Biochemist: Which surface of the target does the binder cover? The target is a HicB family antitoxin from Hyphomicrobiales, possibly just one domain, and the binder is an antibody Fv.

Target: MIAMPHVYALVHEERGSFGISFPDFPGCISGGHTLDEAIRRGAKALNFHVAGMVEGGERLPTLRSLDELRADAEFVESLDGGDLALVKFGIPDRCRG

Starting design: VH: QVQLVQSGAEVKKPGSSVKVSCKASGGTFSLRRVSWVRQAPGQGLEWMGWIRPQIGLTNYAQKFQGRVIITADESSNTAYMELNSLKSEDTAVYYCAKPWYDPSLPVPERNTGAFDIWGQGTMVTVSS VL: DIVLTQTPLSLPVSLGDQASISCRSSQSLLDGNTPLPLHWYLQKPGQSPKLLIYKTSNRYSGVPDRFSGSGSGTDFTLKISRVEAEDLGVYFCSQATRSMRTTFGAGTKLELK

Predicted structure:
């Protein structure tokens, strides 16, 4: 069974493009030429990242609420000048043949 | 092109309050941070505080702490500054301004702290 | 709060002169090894301030190259290589802390002799 949770992402406009990152999944980044493309590619990057974590036996991080993120000074600083997005992603089951 | 358009001039009595609006227009730009700055006649510029509407966070200059309330309405892309217990020395032009975010800088450093767009100013006169 | 002291408060010039305006901060504008921003604005009579120089030495879009900024630590300078009539007005320096608390200098009025 695959769960489809949501997680907050930060989106910043670059000159001519958009970058997306995930505070609860450090190192998971992506981008695109449009806001929609950045979000879509971000979701794909996140799915790949999470699949790798599950395959490697890593526990997924706690997905913070906005109230919890507002209490994080690094998040508050990183959001400055950008936008929030709420991104849906999949958590695969660990299946073995 | 973004513009900040402020509400019109006001004449107030001592002890009353004023609420000045600042609406962002032009393009699809949303307010991410707005500062209020005032200037008494013939005087310099005085920062009053800022608001970050996305997270509901405000920061006020110590001089105005307890008298100023800065709010925002994201749906109308409008910020407000309310100053209470008005005195004659509060007679001034009140400006809203937004910081410039330099895209050539890394994300945590993009807010330059420089105000690139200012409203036209709102004259508030406090007299009996 | 950081106090910014501008000198001179009034600077009479002739058109074509070089002009120099000083801004001194009450504390070093460094956070560790990272400079805190120091900015310059021009306010012409009856107008809102206009950004000229941001982060000490960077000219904002559309600002002529006769304007230059320099400085570090506590001492900062705005120079105008050849004053033109459109440059007359009041110049303000400003700084913002890491939490974006802002202060301004008292202003320097650039005016004709």

Structural biologist: A largely acidic surface, comprising helical residues from R70 to S78, the D80–G82 loop, and strand residues H12–E14 and D83. Numbering runs sequentially along each chain, without an antibody numbering scheme. Every structure and binding outcome here is computed, and none is measured.

Biochemist: Does a variant with heavy-chain S to K at position 30 and R to K at position 32 retain less affinity than the starting design?

Structural biologist: No, it is predicted to hold more, and becomes the running best. Position 30 gives up a faint contact with target D83. In CDR-H1, K32 keeps arginine's salt bridge to D83 and packing on target G81 and G82, but drops a backbone hydrogen bond. These contacts don't explain the gain, and neither substitution can be credited alone.

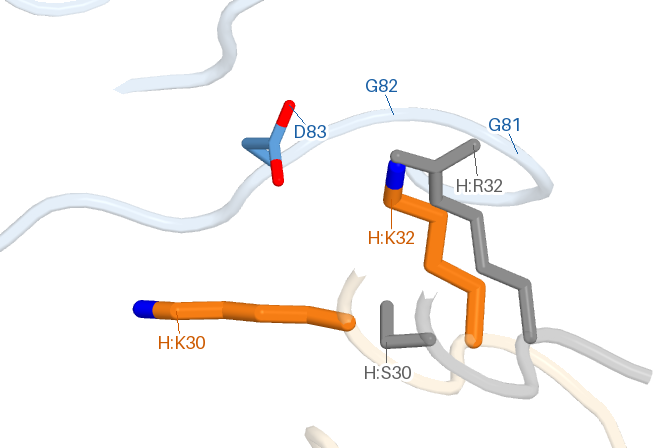
Heavy-chain S to K at position 30 and R to K at position 32 near target G81, G82 and D83, with old side chains gray, new ones orange and target residues blue. Each close-up shows one of several predicted models, with close polar atoms joined by dashes; the text goes by what most predictions agree on, which may be fewer bonds.

Biochemist: With light-chain D to E at position 31, is binding more or less avid?

Structural biologist: About equally avid in the prediction, so aspartate stays. Neither acid makes steady contact with the target from this CDR-L1 position.

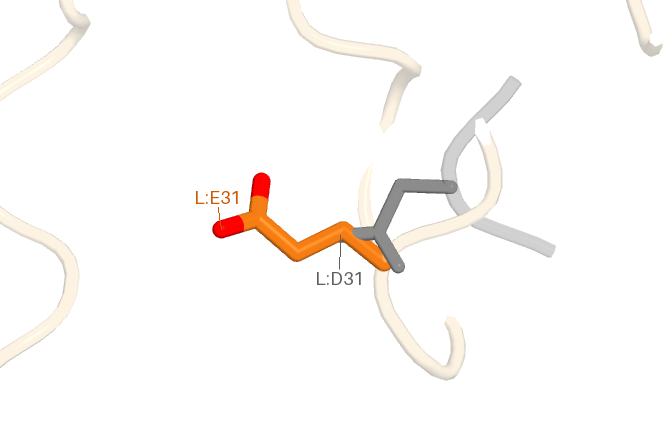
Light-chain D to E at position 31, with no target residue close enough to draw.

Biochemist: Imagine heavy-chain I to V at position 55. How does affinity compare with the running best?

Structural biologist: Predicted affinity is lower, so isoleucine stays. In CDR-H2, it packs against target R70 and V76, and its backbone hydrogen-bonds to R70. Valine, one carbon shorter, only grazes them and probably lacks the reach.

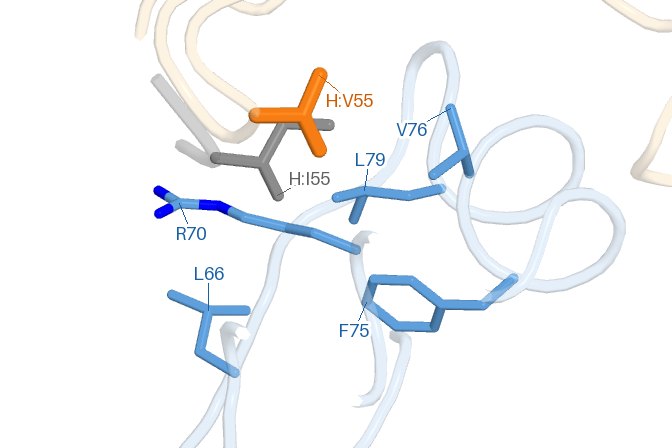
Heavy-chain I to V at position 55, with target L66, R70, F75, V76 and L79.

Biochemist: Is heavy-chain L to I at position 57 bad news for binding?

Structural biologist: No, the predicted effect is neutral, and leucine remains. Isoleucine rests against target V76, which leucine only brushes, but the closer fit brings no evident benefit.

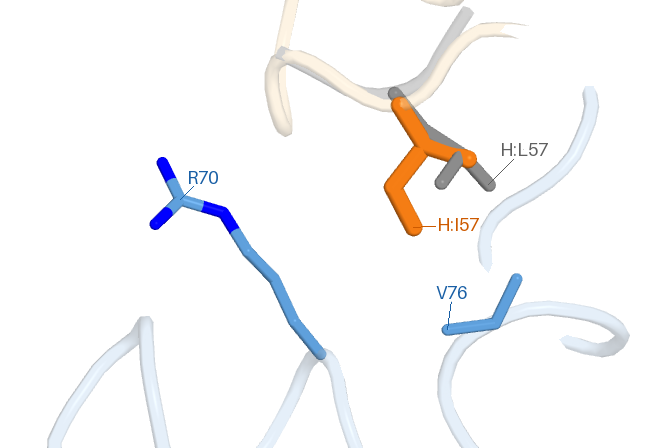
Heavy-chain L to I at position 57, with target R70 and V76.

Biochemist: What does heavy-chain Y to N at position 101 do to the interaction?

Structural biologist: It loosens the modelled interaction and is dropped. This CDR-H3 tyrosine hydrogen-bonds to target D80 and lies against D80 and G81. Glycine leaves backbone exposed, which likely suits a flat ring. Asparagine hardly reaches either residue, and heavy-chain K32 loses its salt bridge too.

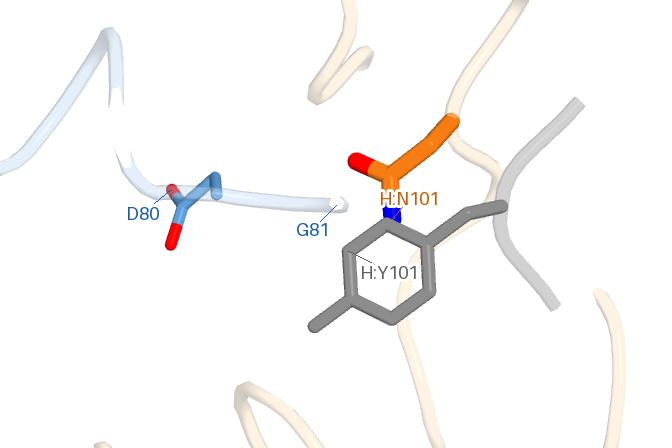
Heavy-chain Y to N at position 101, with target D80 and G81.

Biochemist: Does heavy-chain R to K at position 33 make a better or worse binder?

Structural biologist: A worse one, by prediction, so arginine stays. Both form a salt bridge with target D80, but with lysine, heavy-chain R52 shifts its contacts and K32 loses target G81 and D83. Arginine's broader charged group may hold the surrounding arrangement in place.

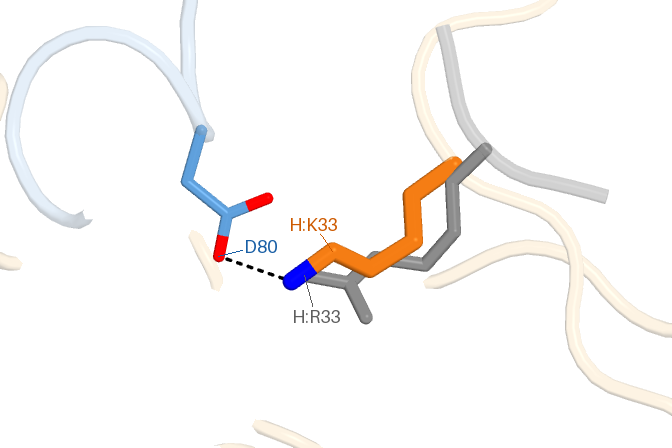
Heavy-chain R to K at position 33, with target D80.

Biochemist: Does the variant with heavy-chain P to N at position 103 retain less affinity?

Structural biologist: No, it is expected to hold more, and becomes the running best. Proline has no lasting target contact, whereas asparagine hydrogen-bonds to target E13. Heavy-chain K32 also gains a hydrogen bond to the target's G81 backbone. The new bonds may help, as might freeing CDR-H3 from proline's constraint.

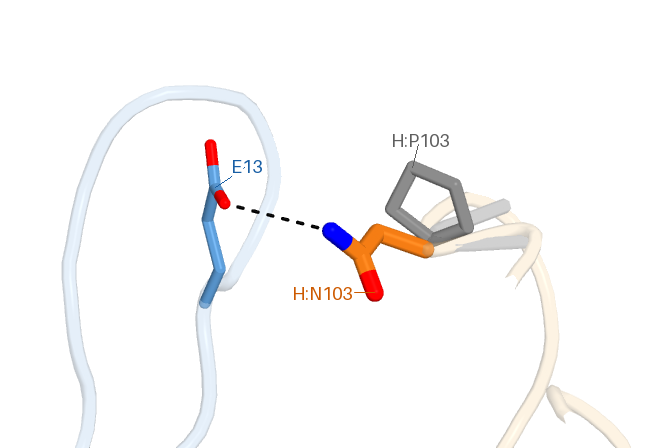
Heavy-chain P to N at position 103, with target E13.

Biochemist: With heavy-chain I to Q at position 55, is binding more or less avid?

Structural biologist: Less avid in the model, so it is discarded. Glutamine packs on target L79, giving up isoleucine's contacts with R70 and V76. The pose shifts, and heavy-chain K32 and Q54 lose hydrogen bonds to the target loop. Considering valine too, this spot seems to need both reach and nonpolar character.

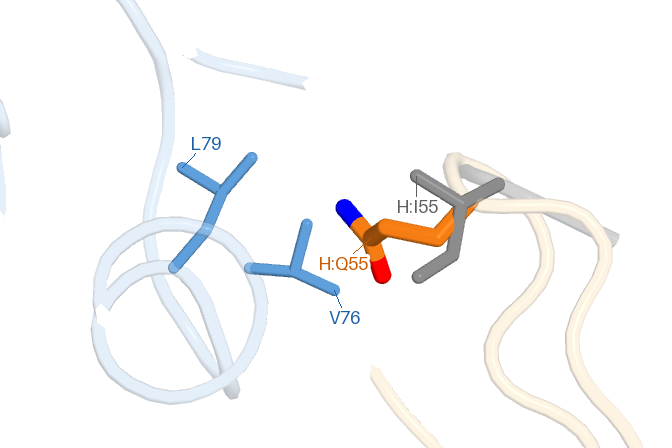
Heavy-chain I to Q at position 55, with target V76 and L79 and the old binder laid onto the new pose.

Biochemist: Imagine heavy-chain K to S at position 32 together with Q to I at position 54. How does affinity compare?

Structural biologist: Predicted affinity is roughly unchanged, and neither is kept. Serine retains target G81 but loses G82 and the D83 salt bridge. Isoleucine trades glutamine's hydrogen bond to the G82 backbone for packing on target L79, D83 and L84. Packing may offset the polar losses, but contacts also move elsewhere, and the two effects can't be separated.

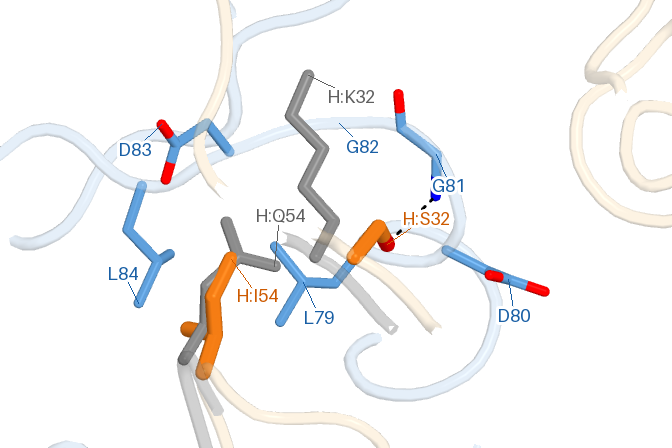
Heavy-chain K to S at position 32 and Q to I at position 54, with target L79 through L84.

Biochemist: Is heavy-chain R to N at position 110 bad news for binding?

Structural biologist: Yes, predicted binding suffers badly, so arginine stays. From CDR-H3, it hydrogen-bonds to the target's E13 backbone and forms a salt bridge with E14. Short, neutral asparagine does neither, merely skimming target D80 and G81. New contacts elsewhere apparently cannot replace that hold on the strand.

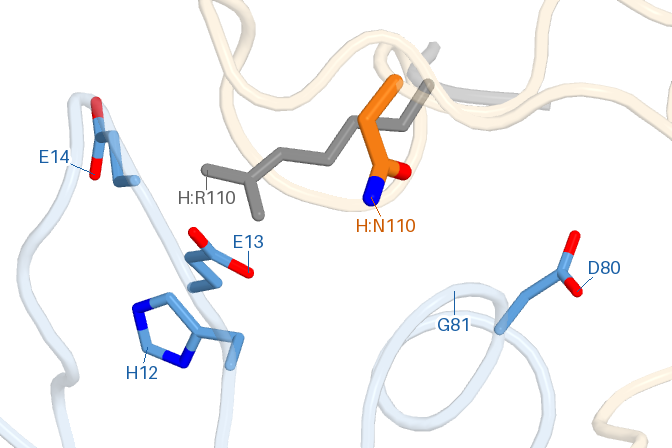
Heavy-chain R to N at position 110, with target H12, E13, E14, D80 and G81.

Biochemist: What does heavy-chain R to E at position 110 do to the interaction?

Structural biologist: It greatly loosens the predicted interaction and is rejected. No reliable pose emerges, so its contacts are unknown. Repulsion from target E13 and E14 is plausible, though asparagine suggests that losing arginine is already costly.

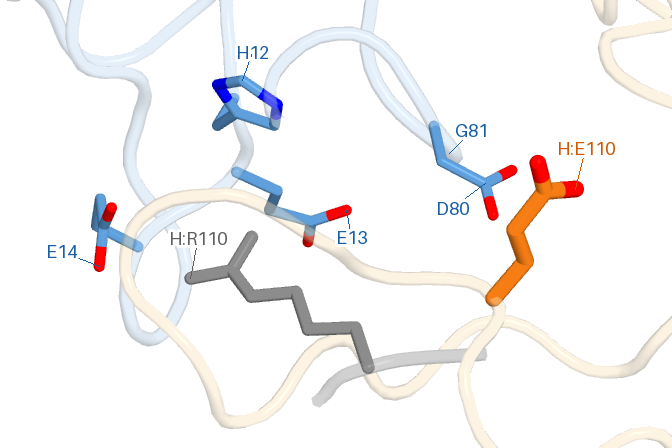
Heavy-chain R to E at position 110, laid onto the earlier design's pose, with target H12, E13, E14, D80 and G81.

Biochemist: Does heavy-chain N to A at position 111 make a better or worse binder?

Structural biologist: A worse one, as computed, so asparagine remains. It sits against target D80 and hydrogen-bonds to it. Alanine has no side-chain donor and scarcely touches D80, probably leaving that carboxylate less well satisfied.

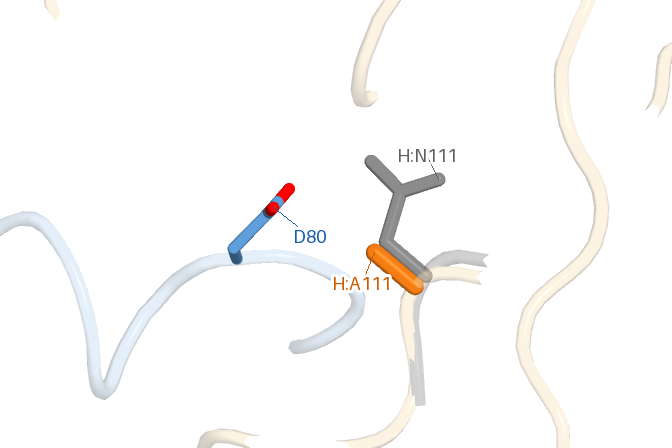
Heavy-chain N to A at position 111, with target D80.

Biochemist: Does the variant with heavy-chain R to M at position 52 retain less affinity?

Structural biologist: No, it is predicted to hold far more, and becomes the running best. Arginine packs on target V76 and D80 and hydrogen-bonds to the V76 backbone. Methionine forfeits that bond but adds packing on target L79. Nearby, heavy-chain I55 trades target V76 for L66, and Q54 gains a hydrogen bond to the target's L84 backbone. A flexible, uncharged side chain likely suits this hydrophobic patch, despite the surrounding acids.

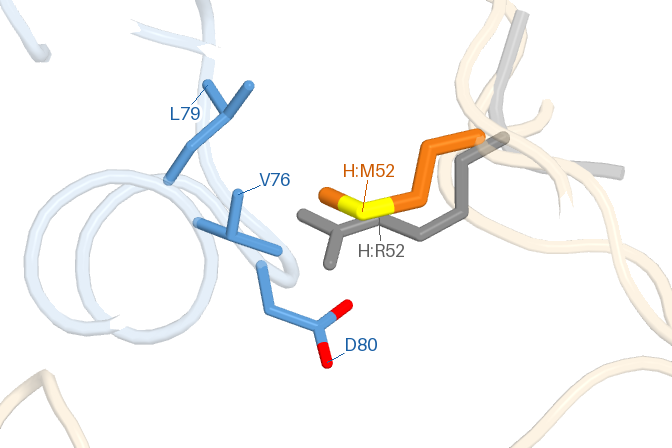
Heavy-chain R to M at position 52, with target V76, L79 and D80.

Biochemist: With heavy-chain K to M at position 32 and I to A at position 55, is binding more or less avid?

Structural biologist: Far less avid in the prediction, and both are dropped. Methionine loses lysine's hydrogen bond to the target's G82 backbone and salt bridge to D83. Alanine keeps the backbone bond to target R70 but sheds isoleucine's packing on L66, R70, F75 and L79. Either loss could contribute.

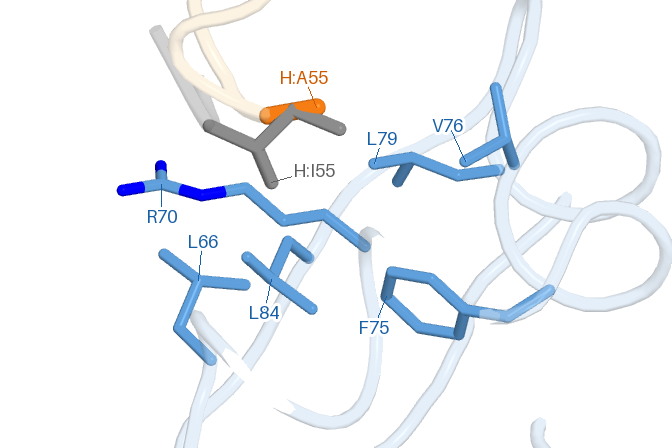
Heavy-chain I to A at position 55, with target L66, R70, F75, V76, L79 and L84.

Biochemist: Imagine light-chain R to Q at position 98. How does affinity compare?

Structural biologist: Modelled affinity is comparable, and arginine stays. In CDR-L3, it packs against target E77 and forms a salt bridge, while glutamine makes no steady contact. That ion pair apparently adds little, perhaps because water competes for it.

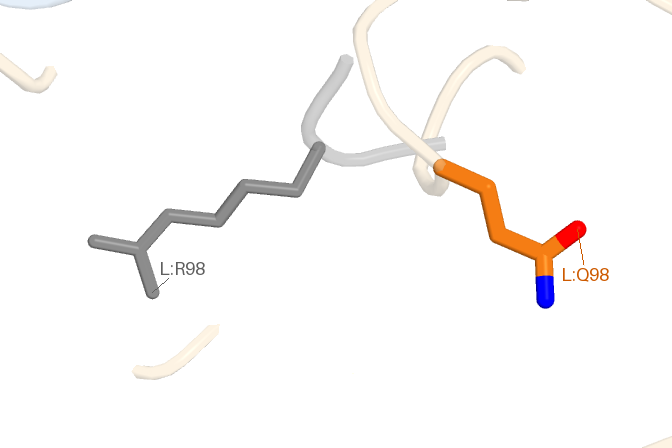
Light-chain R to Q at position 98, with the old binder laid onto the new pose and no target residue close enough to draw.

Biochemist: Is heavy-chain Y to R at position 101 bad news for binding?

Structural biologist: Yes, predicted binding suffers, so tyrosine stays. Arginine packs on target G81 but, despite its charge, loses tyrosine's contacts with D80. Heavy-chain N111 also switches its hydrogen bond to the D80 backbone. As with asparagine here, the missing ring and hydroxyl seem to matter.

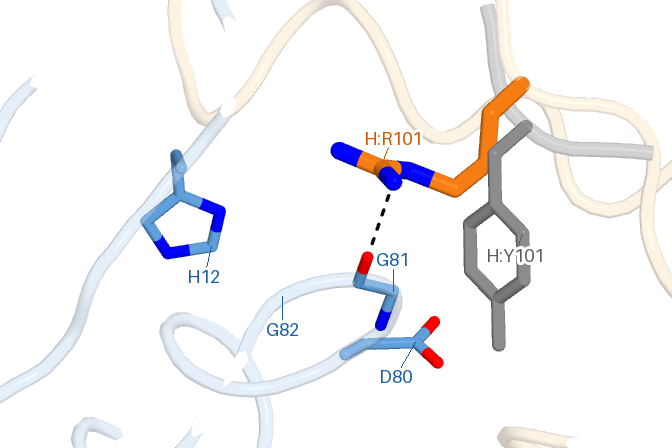
Heavy-chain Y to R at position 101, with target H12, D80, G81 and G82.

Biochemist: What does heavy-chain K to R at position 32 do to the interaction?

Structural biologist: Nothing notable in the prediction, so lysine remains. Arginine makes the same contacts with target G81, G82 and D83, and heavy-chain K30 gains a salt bridge to D83. Either basic residue appears to serve here.

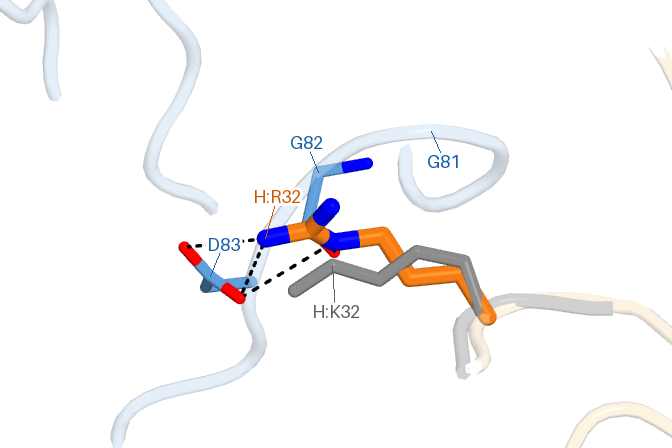
Heavy-chain K to R at position 32, with target G81, G82 and D83.

Biochemist: Which design is best overall?

Structural biologist: The one with heavy-chain S to K at position 30, R to K at position 32, R to M at position 52 and P to N at position 103. Its modelled interface is confident, and it is predicted to bind far better than the starting design.

Final design: VH: QVQLVQSGAEVKKPGSSVKVSCKASGGTFKLKRVSWVRQAPGQGLEWMGWIMPQIGLTNYAQKFQGRVIITADESSNTAYMELNSLKSEDTAVYYCAKPWYDNSLPVPERNTGAFDIWGQGTMVTVSS VL: DIVLTQTPLSLPVSLGDQASISCRSSQSLLDGNTPLPLHWYLQKPGQSPKLLIYKTSNRYSGVPDRFSGSGSGTDFTLKISRVEAEDLGVYFCSQATRSMRTTFGAGTKLELK

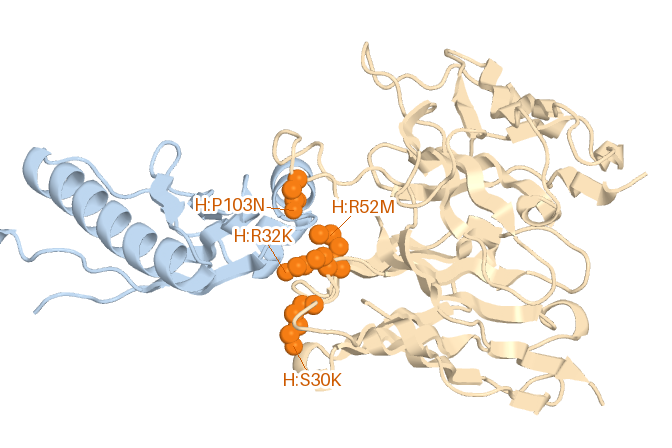
The final complex, with the target pale blue, the binder pale orange and side chains that differ from the start as orange spheres.

Biochemist: What does this target want from a binder?

Structural biologist: The predictions favor hydrogen-bond donors around target D80: heavy-chain R33, Y101 and N111. For the patch around target L66, F75, V76 and L79, they favor sizeable nonpolar side chains, heavy-chain M52 and I55. The target's E13 strand calls for heavy-chain R110, which keeps its hydrogen bond to that backbone in the final model, though not its E14 salt bridge. Asparagine is preferred over proline at heavy-chain 103, although its bond to E13 doesn't persist, and either lysine or arginine suits heavy-chain 32. Heavy-chain 57 and light-chain 31 and 98 tolerate the substitutions tried.

They argue against shrinking heavy-chain 55 or making it polar, replacing R110 with a short neutral or acidic residue, and disturbing the partners of target D80. Even on this acidic surface, arginine is disfavored at heavy-chain 52 and 101, where packing appears to count for more than charge.